Researcher: The target is a DUF2280 domain-containing protein from Acinetobacter baumannii: MARLNKRVKLYIVRSLATYETPSETARGVQEEFGITVTKQQCEAYDPTKKTGQDLSEEFKTEFYRVRKEMNDNLRANPIANIAYRLKRL

The starting nanobody, numbered sequentially along its chain, is: QVQLQESGGGLVQAGGSLRLSCAASERTLFLGRIGWFRQAPGREREFLAQINLLADTTYYAESVKDRTTISRDNAKNTVYLEMNNLNADDTGIYFCAAASPLRGRGREDFDYWGQGTQVTVSS

Folding the sequences together gives this model.
Amino acid sequence: MARLNKRVKLYIVRSLATYETPSETARGVQEEFGITVTKQQCEAYDPTKKTGQDLSEEFKTEFYRVRKEMNDNLRANPIANIAYRLKRL
Amino acid sequence: QVQLQESGGGLVQAGGSLRLSCAASERTLFLGRIGWFRQAPGREREFLAQINLLADTTYYAESVKDRTTISRDNAKNTVYLEMNNLNADDTGIYFCAAASPLRGRGREDFDYWGQGTQVTVSS
């Protein structure tokens, strides 16, 4: 398996930070870059999970930057919050 | 409903350039894909360009790729369409569209559309 470049890694981080699942994120990598990754590879880029605890500070910073933008919007938009919660059940 | 707002349309001379802007009232639309389309009277809406703002990837319709650029302004949460060397066939209403990550949709689905901005190319 080819080593992922930084652009692909940043996409994985951002996708997870917007609450996409690892499976959805892997599909997005294929669509945008033509690269096949597993959901397990994607899980390593989520700093909120055990598998992502050692993620570099650059990627953690980007994750939480995007996550904050999502959370701020979900608080401001209760209908989107409800849809997000239902999707996660 | 989330609003997308195009601006920058108007009258342009043949051989000239257009620069259109797309802004959204909801910032989460800019955590997904933004596309540009156009429609001439009596014709079907035509895809021009797309940017995936999470991936920093762009995709262009073959017919316009040599003279078209889609880009973003990090400071303003605005997406731009630039097209050079305009001709009469470029006349039409130009729309921006967004696919929000909250919907979990594939590449071809755009959920939100602006009202459009008229571009008219004259000789």

Modeller: All structures and binding changes here are computed predictions, not laboratory measurements.

Researcher: The first mutant changes the binder's threonine 57 to serine and proline 101 to phenylalanine. Thr57, in CDR2, hydrogen-bonds to target Glu32 and rests against Phe33, while Pro101, in CDR3, lies on target Thr18. What happens?

Modeller: Predicted binding is weaker, so the starting design remains the parent. Serine keeps the hydrogen bond but loses Phe33, probably for want of a methyl group, and phenylalanine only grazes the target. Either could be responsible.

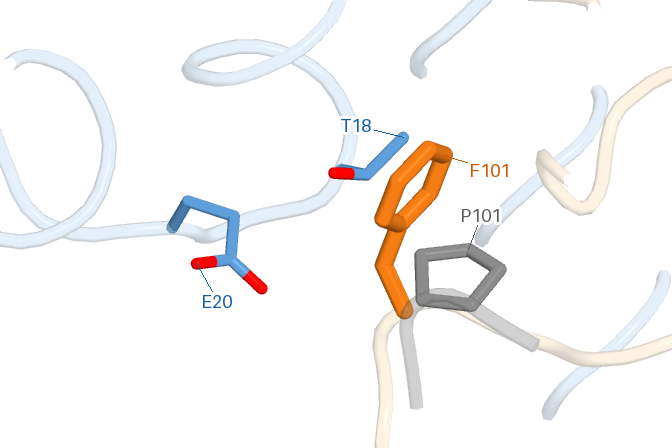
Proline 101 to phenylalanine near target Thr18 and Glu20, with the old side chain gray, the new orange and the target blue. The close-ups each come from a single predicted structure, whose polar contacts are dashed; the text counts only contacts that most of the models share.

Researcher: What about alanine 55 to glycine with arginine 107 to glycine? Ala55, in CDR2, nestles against target Tyr11, Glu32 and Phe33. Arg107, in CDR3, has no stable contact.

Modeller: Predicted affinity decreases sharply, and no reliable binding position emerges. Glycines remove side chains and loosen loops, but this pair cannot show which loss matters.

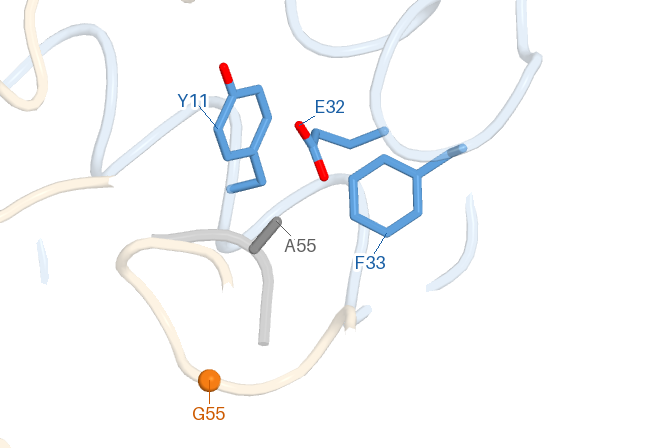
Alanine 55 to glycine, overlaid on the parent's pose, with target Tyr11, Glu32 and Phe33.

Researcher: Next are arginine 27 to tyrosine and leucine 102 to methionine. Arg27, in CDR1, forms a salt bridge with target Glu69, and Leu102, in CDR3, touches target Met70.

Modeller: This mutant is predicted to bind more tightly and becomes the parent. Tyr27 has no lasting contact, so the salt bridge seems dispensable. Met102 still meets Met70, and its flexible chain may fit that hydrophobic surface better, though neither substitution can be credited alone.

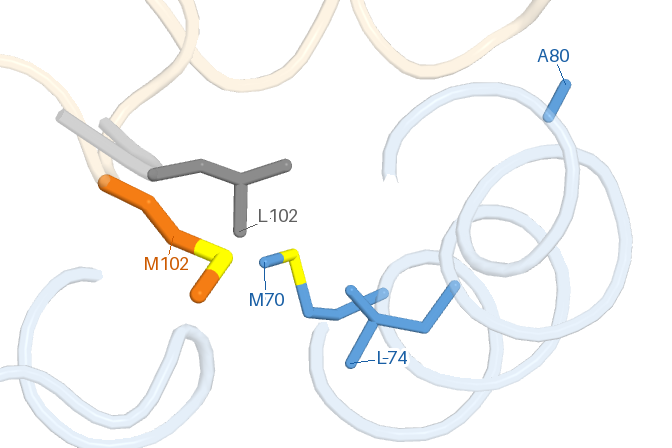
Leucine 102 to methionine beside target Met70, Leu74 and Ala80.

Researcher: And aspartate 56 to glutamate? This CDR2 residue has a backbone hydrogen bond with target Arg7.

Modeller: Predicted affinity is essentially unchanged, and the parent stays. Glu56 keeps that bond and reaches target Arg14 to form a salt bridge. The attraction may be offset by the cost of shedding water and ordering a longer side chain.

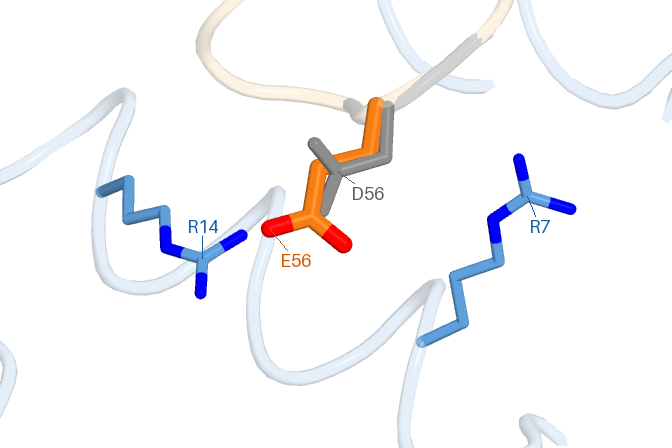
Aspartate 56 to glutamate with target Arg7 and Arg14.

Researcher: Suppose alanine 55 to glycine comes alone, removing the methyl group beside target Tyr11, Glu32 and Phe33.

Modeller: It is strongly disfavored by the calculation, again without a dependable pose. This substitution is therefore enough by itself. The methyl probably fills a small hollow between the aromatic rings, and alanine may also steady the loop.

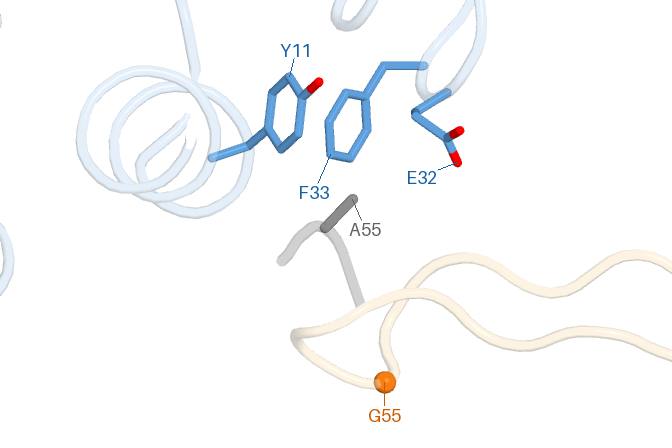
Alanine 55 to glycine alone, overlaid on the parent's pose, near target Tyr11, Glu32 and Phe33.

Researcher: How about leucine 54 to isoleucine with arginine 105 to asparagine? Leu54, in CDR2, lies against target Tyr11, Arg14 and Thr18, with a backbone hydrogen bond to Arg14. Arg105, in CDR3, hydrogen-bonds to target Tyr11 and pairs with target Glu31.

Modeller: Predicted binding is much weaker. Ile54 retains Tyr11 and Arg14 but loses Thr18 and the hydrogen bond, while Asn105, short and uncharged, makes no consistent contact. Both the altered branching and the lost charge could contribute.

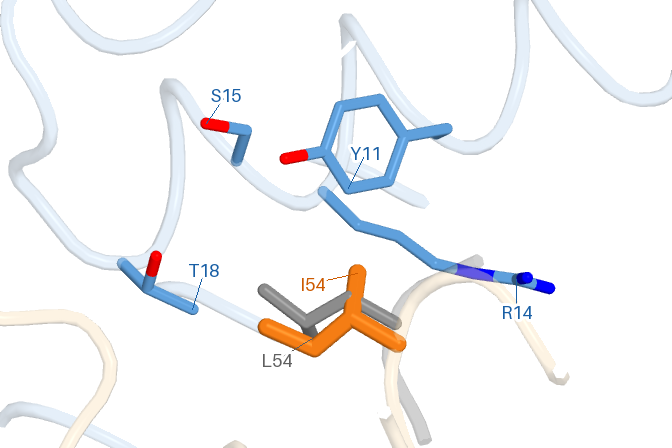
Leucine 54 to isoleucine among target Tyr11, Arg14, Ser15 and Thr18.

Researcher: Take glutamate 26 to arginine and asparagine 52 to proline. Glu26, in CDR1, has no firm contact in the parent, whereas Asn52, in CDR2, hydrogen-bonds to target Glu32.

Modeller: Predicted affinity decreases greatly, and the binder cannot be placed with confidence. Proline cannot donate that hydrogen bond and may distort CDR2, but the charge reversal could also matter.

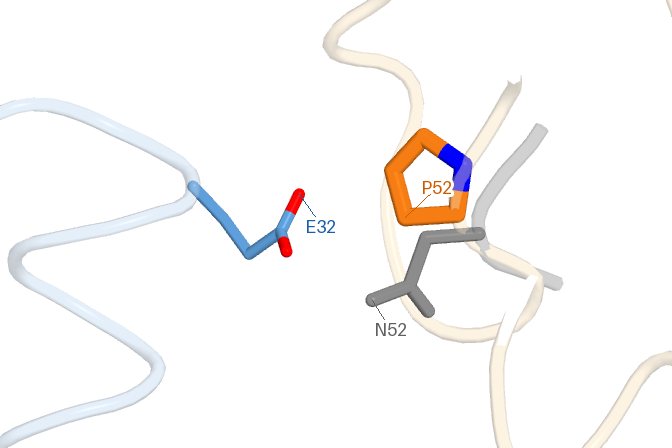
Asparagine 52 to proline beside target Glu32.

Researcher: What does threonine 28 to proline do? In CDR1, Thr28 hydrogen-bonds to target Asn73.

Modeller: The mutant is predicted to bind more weakly, in a shifted pose. Pro28 touches Asn73 without the hydrogen bond, suggesting that contact alone does not replace a small polar residue.

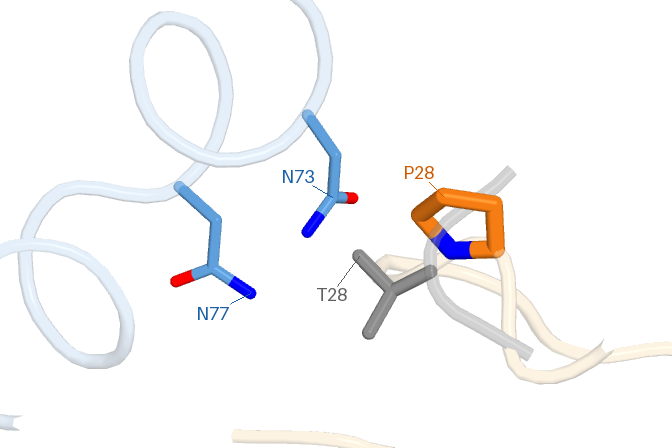
Threonine 28 to proline near target Asn73 and Asn77.

Researcher: Consider leucine 54 to tryptophan with proline 101 to lysine. Both original residues touch target Thr18, and Leu54 also meets Tyr11 and Arg14.

Modeller: The calculation disfavors the pair. Trp54 extends to target Val66, Lys101 hydrogen-bonds to target Thr18 and pairs with Glu20, and CDR1 gains contacts. However, the binder moves and position 54 loses its backbone bond to Arg14, so the added bulk may disturb the fit.

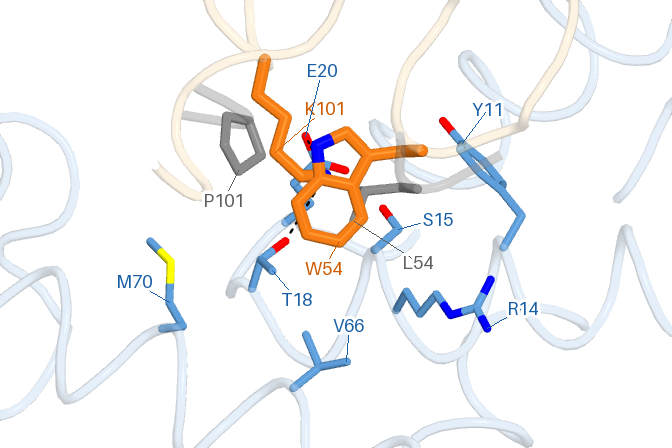
Leucine 54 to tryptophan and proline 101 to lysine, with target residues including Tyr11, Arg14, Thr18, Glu20 and Val66.

Researcher: And methionine 102 to proline, at the contact with target Met70?

Modeller: Predicted affinity decreases. The pose changes, and Pro102 leaves Met70 and merely brushes target Glu20. Proline probably lacks the reach of leucine or methionine.

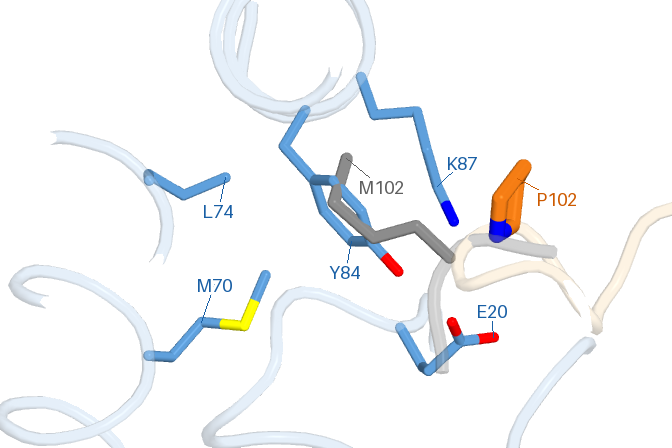
Methionine 102 to proline, with target residues including Glu20, Met70 and Tyr84.

Researcher: Now take leucine 54 to glycine and alanine 55 to arginine. Between them, the original residues cover target Tyr11, Arg14, Thr18, Glu32 and Phe33.

Modeller: Predicted binding is far weaker, with no trustworthy pose. Glycine removes a hydrophobic contact and arginine probably overfills alanine's space, although their effects cannot be separated.

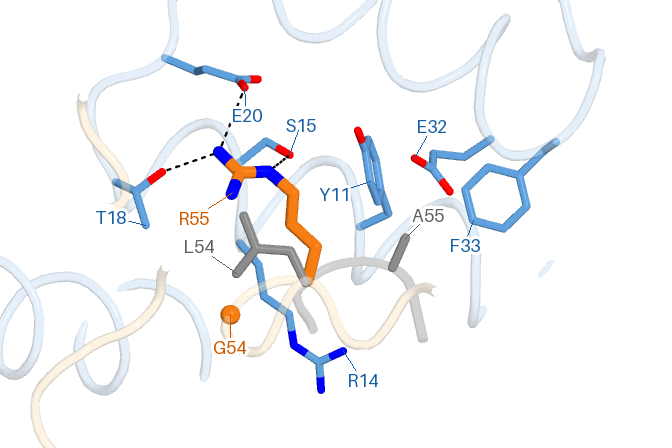
Leucine 54 to glycine and alanine 55 to arginine near target Tyr11, Arg14, Glu32 and Phe33.

Researcher: What about aspartate 56 to tryptophan, where the backbone bonds to target Arg7?

Modeller: It is predicted to bind more weakly. Trp56 leans on target Arg14 and the binder's Met102 reaches target Lys87, but the pose shifts and the Arg7 bond disappears. Since glutamate is tolerated, these arginines seem to suit an acid better than a bulky ring.

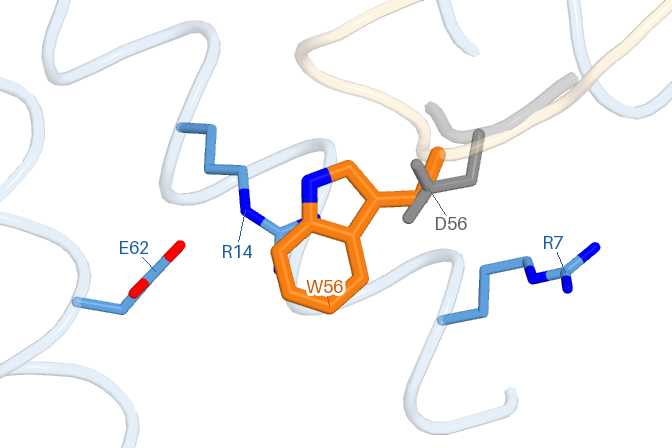
Aspartate 56 to tryptophan with target Arg7, Arg14 and Glu62.

Researcher: Next is the binder's leucine 31 to glutamate, in CDR1. It touches target Val66, Glu69 and Met70 in the starting design, but nothing consistently in the parent.

Modeller: Predicted affinity decreases. The new glutamate meets Met70 and CDR1 gains other contacts, but the binder shifts and its Pro101 leaves target Thr18. A negative charge may be unwelcome beside a hydrophobic patch and Glu69.

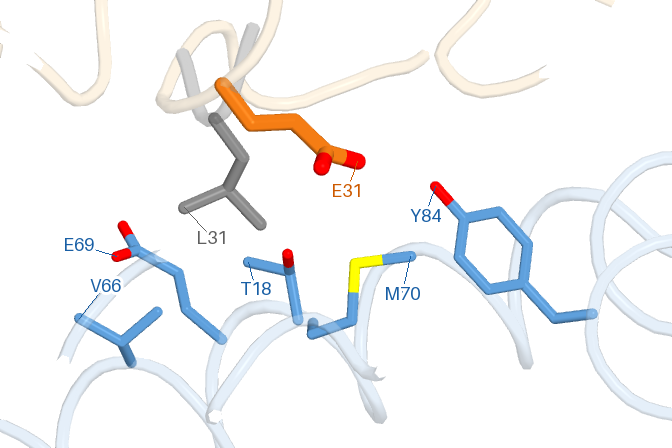
Binder leucine 31 to glutamate near target Val66, Glu69 and Met70.

Researcher: How does threonine 57 to alanine fare, given threonine's contacts with target Glu32 and Phe33?

Modeller: It is heavily disfavored by the calculation. In the altered pose, Ala57 only skims target Arg7 and Glu32. Serine preserved the hydrogen bond, whereas alanine loses both interactions, so the hydroxyl is probably important.

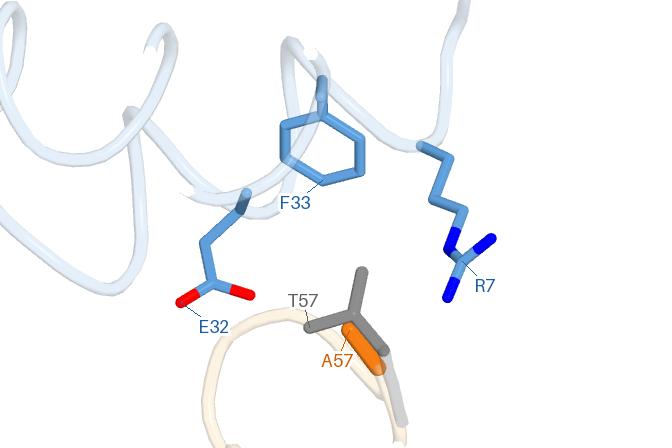
Threonine 57 to alanine with target Arg7, Glu32 and Phe33.

Researcher: What of tyrosine 27 to leucine with proline 101 to tyrosine? Tyr27 has no regular partner, and Pro101 rests on target Thr18.

Modeller: Predicted binding is weaker. Leu27 finds no partner either, while Tyr101 moves to target Met70 and Tyr84, and the repositioned binder loses Leu54's packing against target Arg14. Every mutant replacing Pro101 has been disfavored, though always with a second substitution.

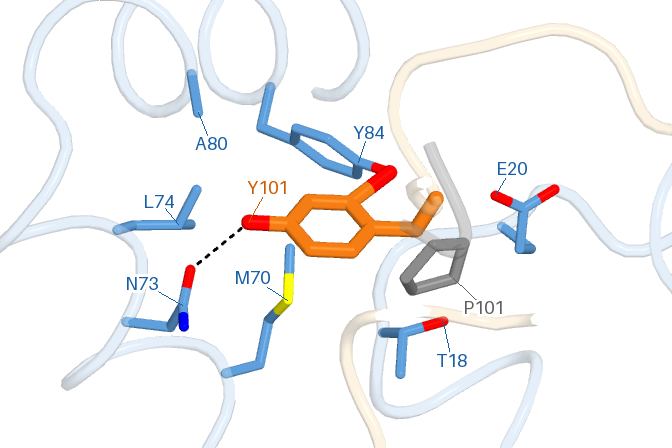
Proline 101 to tyrosine, with target residues including Thr18, Met70 and Tyr84.

Researcher: And threonine 28 to leucine, at the hydrogen bond to target Asn73?

Modeller: Predicted affinity decreases steeply. Leu28 makes no stable contact, and the pose shifts, separating binder Leu54 from target Arg14 and binder Pro101 from target Thr18. As with proline, losing the small polar side chain seems to unsettle the binder's placement.

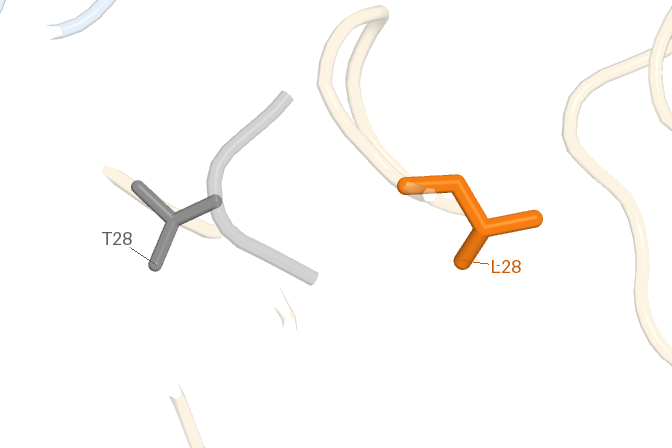
Threonine 28 to leucine, with the parent overlaid on the new pose and no target residue close enough to draw.

Researcher: What about tyrosine 27 to isoleucine, where tyrosine has no steady hold on the target?

Modeller: It is predicted to bind more tightly and becomes the parent. Ile27 has no steady hold either, so its contacts do not explain the gain. It may influence the shape of CDR1.

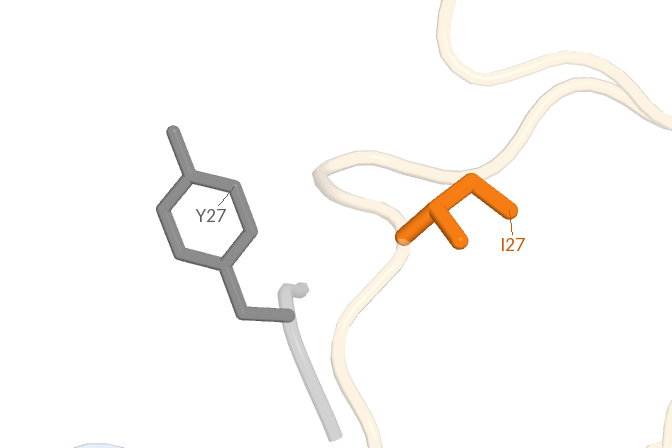
Tyrosine 27 to isoleucine, with the parent overlaid on the new pose and no target residue close enough to draw.

Researcher: Which design is best overall?

Modeller: That one, carrying arginine 27 to isoleucine and leucine 102 to methionine. Its predicted binding is much stronger than the starting design's, with a confidently modelled interface: QVQLQESGGGLVQAGGSLRLSCAASEITLFLGRIGWFRQAPGREREFLAQINLLADTTYYAESVKDRTTISRDNAKNTVYLEMNNLNADDTGIYFCAAASPMRGRGREDFDYWGQGTQVTVSS

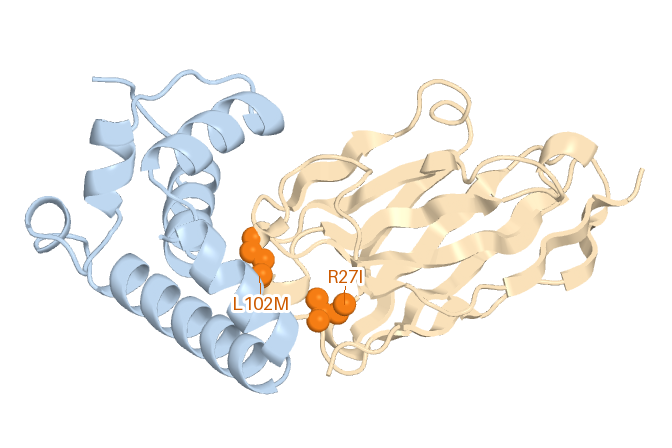
The final complex, with the target pale blue, the binder pale orange and the changed side chains as orange spheres.

Researcher: So what does this target want from a binder?

Modeller: The predictions favor a closely fitted CDR2: Leu54 against target Tyr11 and Arg14, a small Ala55 beside target Tyr11 and Phe33, and hydrogen bonds from Asn52 and Thr57 to target Glu32. Either acidic residue suits binder position 56, near target Arg7.

In CDR3, they favor keeping compact Pro101 on target Thr18, hydrophobic Met102, now against target Tyr84, and positive Arg105 pairing with target Glu20 and Glu31. In CDR1, they favor Ile27 and a small polar Thr28, which ends up against target Glu69. Binder Leu29 now touches target Arg14 and Val66, and binder Phe30 covers target Met70, Asn73 and Leu74.

The calculations argue against trimming binder positions 55 or 57, bulk at 56, a negative charge at 31, and proline at 28 or 102. Added contacts do not improve predicted binding in the mutants that lose these anchors.